Fitting a minibinder to a DUF4177 domain

A phenylalanine lay on a strand of the target, with a tyrosine and a methionine as its neighbours on the same face. The target was a DUF4177 domain-containing protein from an Anaerolineae bacterium, possibly a single domain of it, and the binder was an 82-residue miniprotein. All structures and binding effects described here were calculated, and none was measured.

Target sequence: MQRWEYRFIMCEFHEHWRPRWVDGEELSKWKDGPSMFEFSNQLGEKGWELISMHLVKNRYRMVFKRPKAA

Starting binder: ESPVEQLAKMVNTMFGGGAPDIGVDPEVTKETDTEIVIRADVYDVDDPDDEDNREYYRVRFVRDPDDPEFQIAPIQPIDPNQ

In the starting model, the binder's first helix covered that phenylalanine, Phe8, while its strands and loops reached toward the target's Val56 and Lys57 on one side and its N-terminus on the other. Each round mutated the best design so far, initially this starting binder, and was compared with it.

Round 1. Four binder mutations came together: threonine 13 to histidine, glycine 16 to isoleucine, alanine 19 to valine and glutamate 69 to aspartate. Thr13 had rested against the target's Phe8 and Asp23, Gly16 had grazed Met10, Ala19 had met Trp21, and Glu69 had formed a salt bridge with Arg3. The variant was predicted to bind much more weakly and was dropped. It had no reliable bound arrangement. Three larger side chains may have crowded the interface, but no single mutation could be blamed.

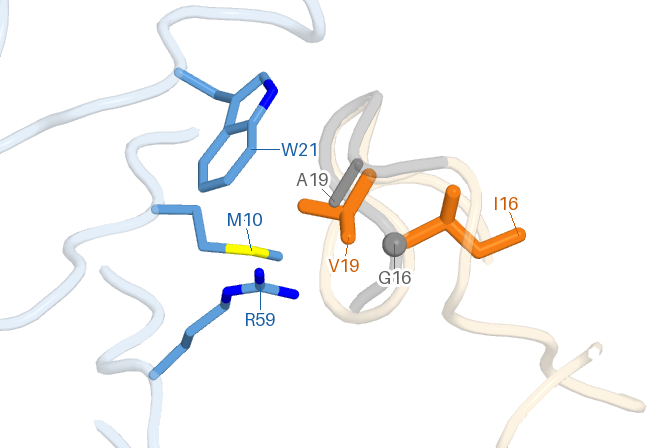
Alanine 19 to valine and glycine 16 to isoleucine, with old side chains in gray, new ones in orange, and target Met10, Trp21 and Arg59 in blue. Only one of the repeated predictions is pictured each time, with dashes for its possible hydrogen bonds; the text follows the consensus of the predictions, so the two can differ.

Round 2. The binder's methionine 10, which lay in the helix against target Tyr6 and Phe8, was changed to glutamine. The modelled interaction got weaker, so methionine stayed. Gln10 reached only Phe8, although binder Ile72 gained a backbone hydrogen bond to Tyr6 and contact with Phe8. A polar amide probably suited this aromatic surface less well than methionine's nonpolar chain.

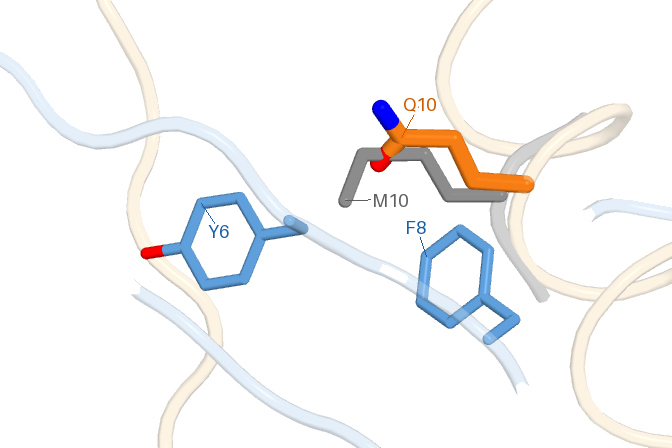
Methionine 10 to glutamine, beside target Tyr6 and Phe8.

Round 3. The mutation was glycine 17 to tyrosine, in a binder loop that brushed the target's Met10, Trp21, Gly24 and Glu25. This was expected to hurt binding severely and was discarded. The model could not place the binder with confidence. There may have been no room for a ring, or the loop may have needed backbone angles that glycine adopts most easily.

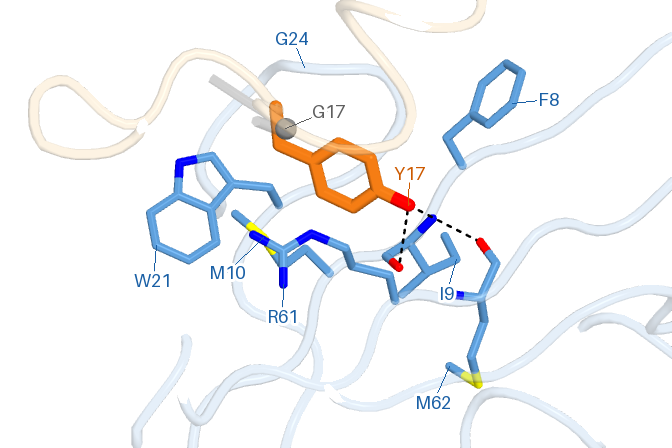
Glycine 17 to tyrosine, with target residues including Phe8, Met10, Trp21 and Gly24.

Round 4. Binder asparagine 53, a loop residue with a backbone hydrogen bond to target Lys57, became phenylalanine. Weaker binding was predicted, and the mutation was not kept. That bond survived, but binder Glu55 lost its own to the backbone of Lys57. The bulky ring may have disturbed the nearby polar contacts.

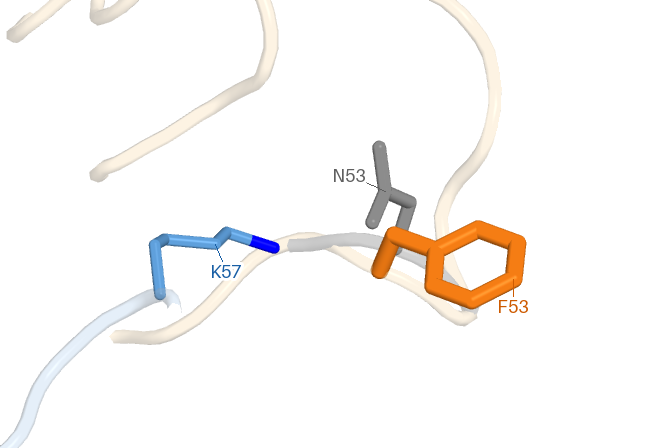
Asparagine 53 to phenylalanine, next to target Lys57.

Round 5. The binder mutations were phenylalanine 15 to tryptophan, tyrosine 57 to asparagine, glutamine 71 to tyrosine and isoleucine 72 to phenylalanine. Phe15 and Tyr57 had both touched target Val56, with Phe15 also making a backbone hydrogen bond to Arg61; Gln71 had met Trp4, and Ile72 had met Tyr6. The modelled interaction became far weaker, and the set was rejected. The binder shifted: Trp15 lay against Phe8 and Arg61, Asn57 had no lasting partner, Tyr71 moved to Met1 and Arg3, and Phe72 stayed with Tyr6. Despite new loop contacts, binder Met10 and Thr13 left Phe8, and Met14 left Val63. This disturbance of the helix plausibly mattered, whichever mutations caused it.

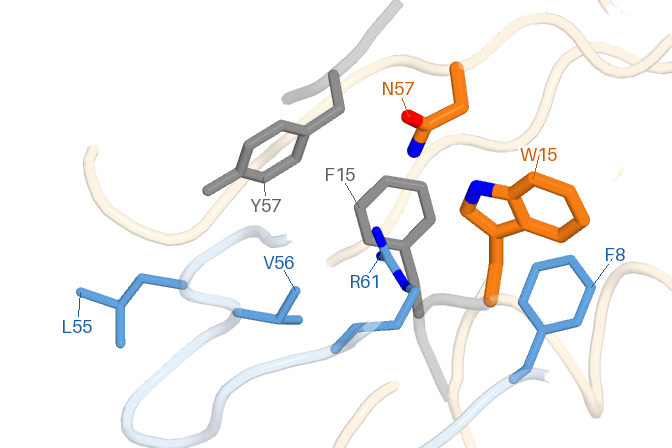
Phenylalanine 15 to tryptophan and tyrosine 57 to asparagine, with target Phe8, Leu55, Val56 and Arg61.

Round 6. Alanine 73, in the binder's fourth strand and without a regular target partner, was changed to threonine. Predicted binding was essentially unchanged, and alanine remained. Thr73 found no partner either, which probably explained the indifference.

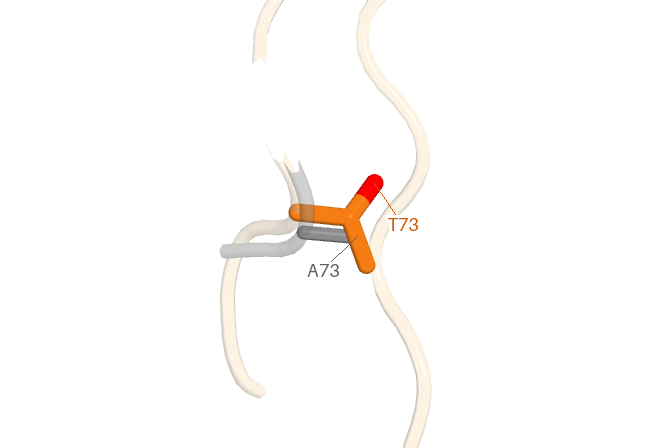
Alanine 73 to threonine, with no target residue near enough to draw.

Round 7. The binder took alanine 19 to arginine, aspartate 21 to tyrosine, valine 42 to serine and isoleucine 72 to valine. Ala19 had touched target Trp21, Asp21 had paired with Arg59, Val42 had met Val56, and Ile72 had met Tyr6. Much weaker binding was predicted, and none was retained. No dependable complex emerged. Removing a charge pair while trimming nonpolar side chains may have been too much, though the individual costs were unknown.

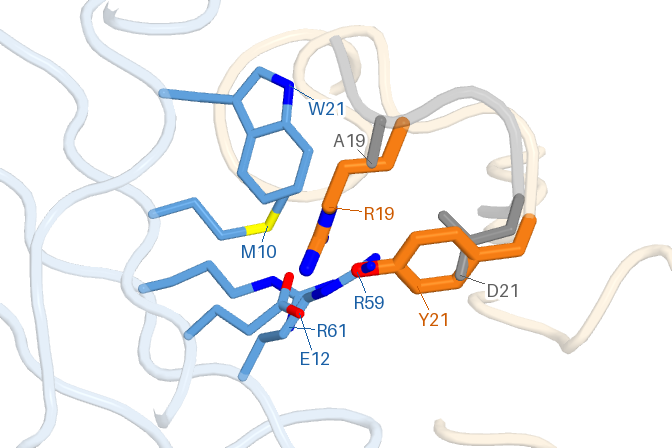
Alanine 19 to arginine and aspartate 21 to tyrosine, overlaid on the earlier pose with target Met10, Glu12, Trp21, Arg59 and Arg61.

Round 8. Binder aspartate 21, the salt-bridge partner of target Arg59, was mutated alone to phenylalanine. The change was expected to hurt, so aspartate was kept. The ring lay against Arg59, and binder Ile22 gained contact with target Met10. These contacts apparently did not repay the loss of an opposite charge beside the arginine.

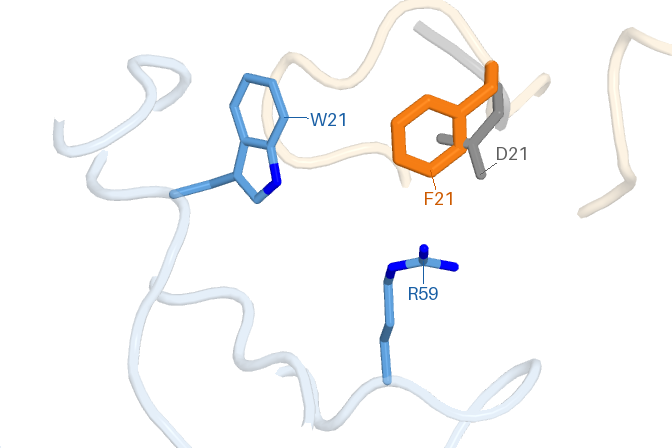
Aspartate 21 to phenylalanine, near target Trp21 and Arg59.

Round 9. Isoleucine 75, which touched target His54 from the binder's fourth strand, became tyrosine. The modelled interaction held about level, and the mutation was not adopted. Tyr75 made no persistent contact. Binder Val42 lost Val56 and Glu55 lost its hydrogen bond to Lys57, while Ile72 gained a backbone bond to Tyr6. The gain may have offset the losses.

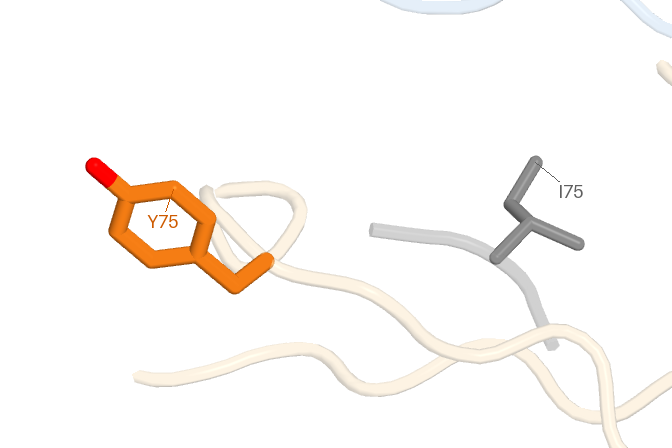
Isoleucine 75 to tyrosine, with the old binder overlaid on the new pose and no target residue near enough to draw.

Round 10. Glutamate 69 to arginine reversed the charge of the binder loop residue paired with target Arg3. The variant was predicted to bind more weakly and was set aside. Arg69 still touched Arg3, now bringing two positive charges together, and binder Pro68 lost contact with Met1. Repulsion in place of attraction was the likely cause.

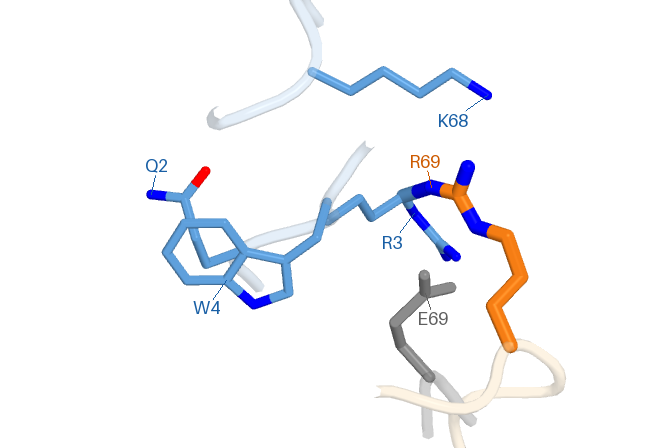
Glutamate 69 to arginine, with target Gln2, Arg3, Trp4 and Lys68.

Round 11. Tyrosine 43, in the binder's second strand and only skimming target Lys57, was changed to arginine. Predicted affinity hardly moved, and the starting binder remained the best design so far. Arg43 was equally marginal, perhaps too distant for its charge to matter. Elsewhere, binder Ile22 gained target Met10 and Arg59, Asp67 paired with Arg3, and Pro68 lost Met1.

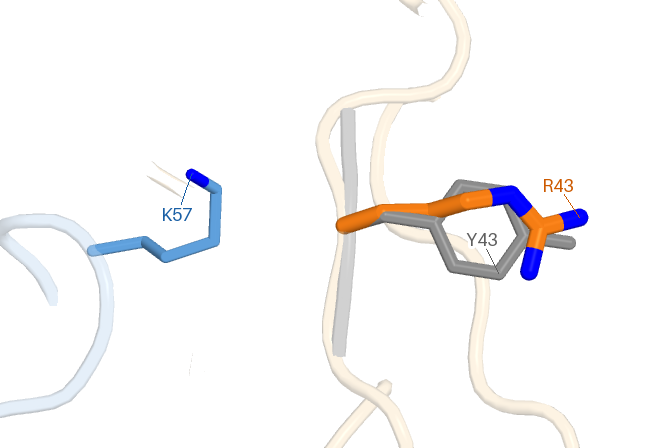
Tyrosine 43 to arginine, near target Lys57.

Round 12. Binder asparagine 53, with its backbone hydrogen bond to target Lys57, became aspartate. The variant was predicted to bind more tightly and became the best design so far. Asp53 kept the bond and added a salt bridge to Lys57. Binder Tyr57 also gained contact with His54, and Ile72 a backbone bond to Tyr6. A compact, charged side chain seemed to suit the lysine, though the salt bridge was not necessarily the reason for the gain.

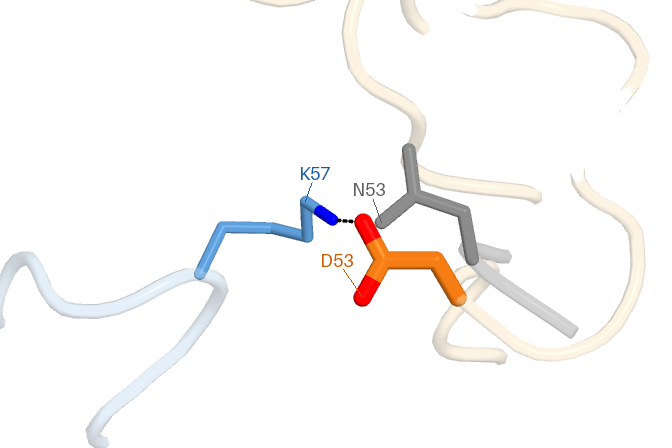
Asparagine 53 to aspartate, next to target Lys57.

Round 13. The binder mutations were phenylalanine 15 to glutamine, aspartate 21 to glutamate, glutamate 55 to methionine and proline 77 to asparagine. Phe15 had engaged target Val56 and Arg61, Asp21 had paired with Arg59, Glu55 had lain along Val56 and Lys57 and bonded to the latter's backbone, and Pro77 had grazed His54. The modelled interaction weakened greatly, and the set was abandoned. The binder's placement became uncertain. Losing both an aromatic ring and a hydrogen-bonding carboxylate near Val56 was a possible cause, but the effects could not be separated.

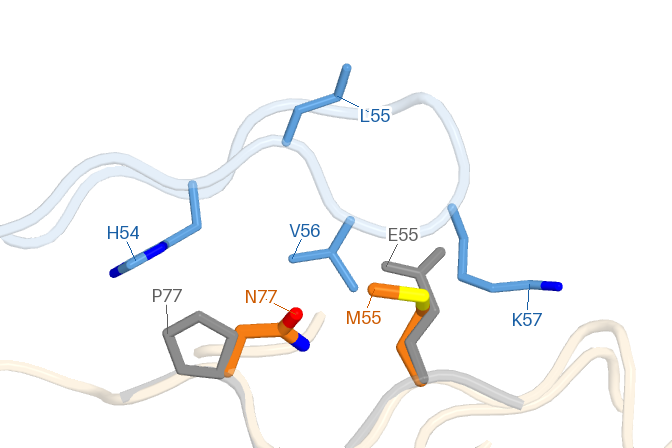
Glutamate 55 to methionine and proline 77 to asparagine, overlaid on the earlier pose with target His54, Leu55, Val56 and Lys57.

Round 14. This round combined binder aspartate 67 to glutamate, proline 74 to serine, proline 77 to alanine and aspartate 79 to glycine. Pro77 had brushed target His54, and the others had no lasting contacts. The modelled interaction got stronger, and all four were carried forward. Only Glu67 acquired a partner, Met1. Elsewhere, binder Asp64 also reached Met1, Glu69 paired with Lys68, and Ile75 moved from His54 to Val63, while Phe15 lost Val56 and Glu55 no longer lay against Lys57. Replacing the prolines may have let the fourth strand settle differently, but the credit belonged to the group.

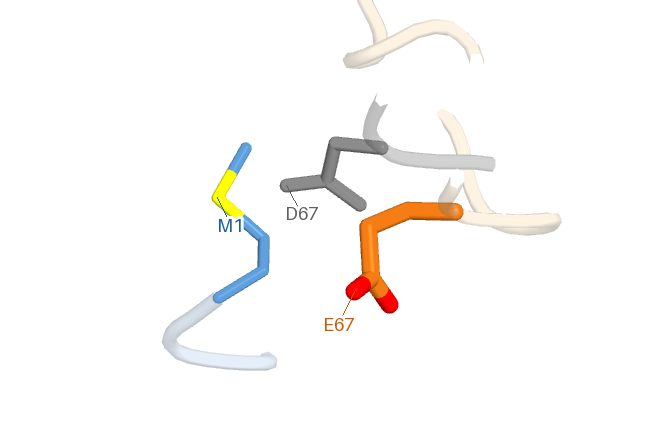
Aspartate 67 to glutamate, beside target Met1.

Round 15. Alanine 40, in the binder's second strand and without steady target contact, became valine. The mutation was expected to help and joined the best design so far. Val40 likewise stayed clear of the target; binder Glu55 regained contact with Lys57, and Asp64 lost Met1. The contacts did not explain the gain, although valine favors strands and may have steadied the binder's fold.

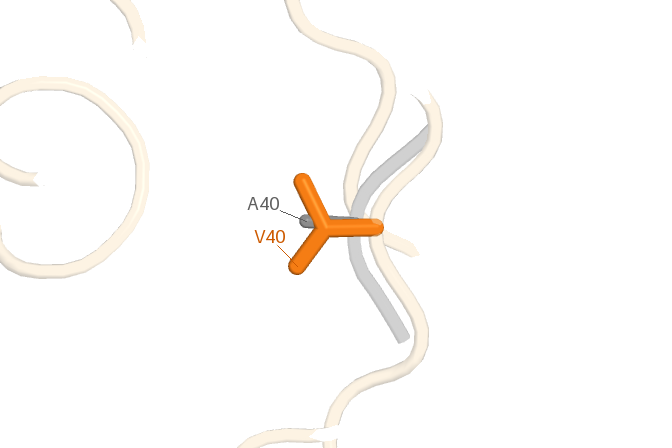
Alanine 40 to valine, with no target residue near enough to draw.

Round 16. Binder aspartate 53, which held target Lys57 by a backbone hydrogen bond and a salt bridge, was changed to serine. The prediction showed no appreciable change in binding, and aspartate stayed. Ser53 kept only the backbone bond. The salt bridge thus appeared dispensable in this design. Both small polar residues served, although why aspartate had outdone the similar-sized asparagine remained uncertain.

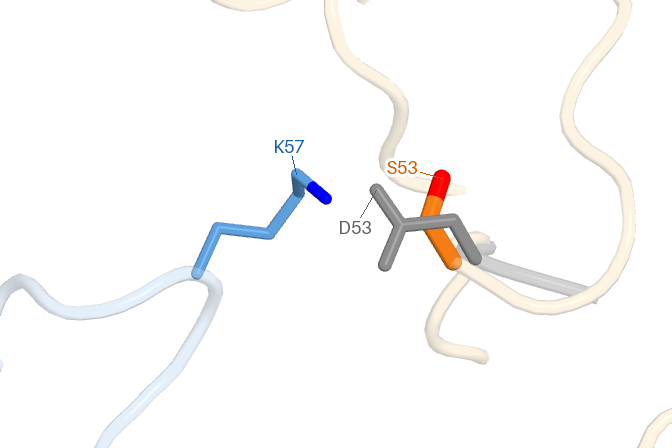
Aspartate 53 to serine, next to target Lys57.

Round 17. Glutamate 67, which touched target Met1 from a binder loop, became tyrosine. The two designs were predicted to bind about equally, so glutamate was retained. Tyr67 kept the contact and added a hydrogen bond to the backbone of Met1. Such a bond to a probably mobile chain end may have been worth little.

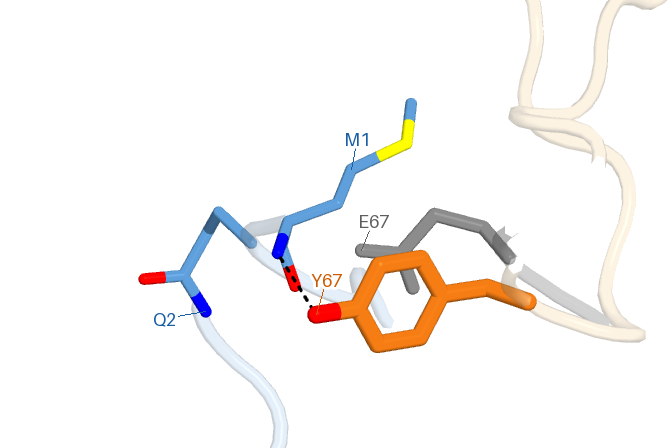
Glutamate 67 to tyrosine, with target Met1 and Gln2.

Round 18. Binder glutamate 55 was mutated to tyrosine. From the third strand it had touched target Val56 and Lys57 and hydrogen-bonded to the lysine's backbone. The modelled interaction got weaker, and glutamate stayed. Tyr55 still touched both residues, but the hydrogen bond vanished, as did the backbone bond from binder Asp53. The ring apparently supplied surface contact without the polar geometry this site favored.

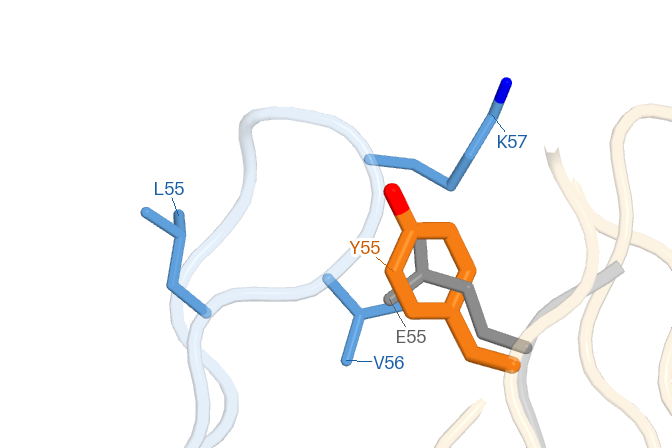
Glutamate 55 to tyrosine, with target Leu55, Val56 and Lys57.

The best design overall came from round 15 and carried Val40, Asp53, Glu67, Ser74, Ala77 and Gly79. Its interface was modelled with confidence, and it was predicted to bind far more tightly than the starting binder.

Final binder: ESPVEQLAKMVNTMFGGGAPDIGVDPEVTKETDTEIVIRVDVYDVDDPDDEDDREYYRVRFVRDPDEPEFQIASIQAIGPNQ

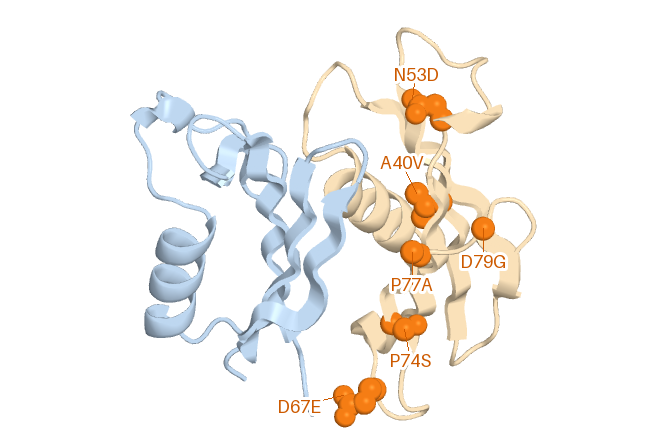
The final complex, with the target in pale blue, the binder in pale orange, and side chains that differ from the start as orange spheres.

The predictions favored a largely nonpolar cover for the target's strands. Binder Met10, Thr13 and Met14 covered Phe8, and methionine was preferred to glutamine at position 10. Phe15, Val42 and Tyr57 gathered around Val56 in the final model, while Gln71, Ile72 and Ile75 met Trp4, Tyr6 and Val63, respectively. Most of these were never varied alone, so their support came mainly from the modelled contacts.

Around this cover, the predictions favored acidic binder residues facing the target's basic ones: Asp21 at Arg59, Glu55 at the backbone of Lys57, and Glu69 near Arg3 and Lys68. Position 53 did best with aspartate or serine, and position 40 preferred valine to alanine. Positions 43, 67, 73 and 75 tolerated the single mutations tried. The changes to avoid, by these predictions, were aromatic rings at binder positions 17, 21, 53 and 55, a positive charge at 69, and simultaneous replacement of several established contacts.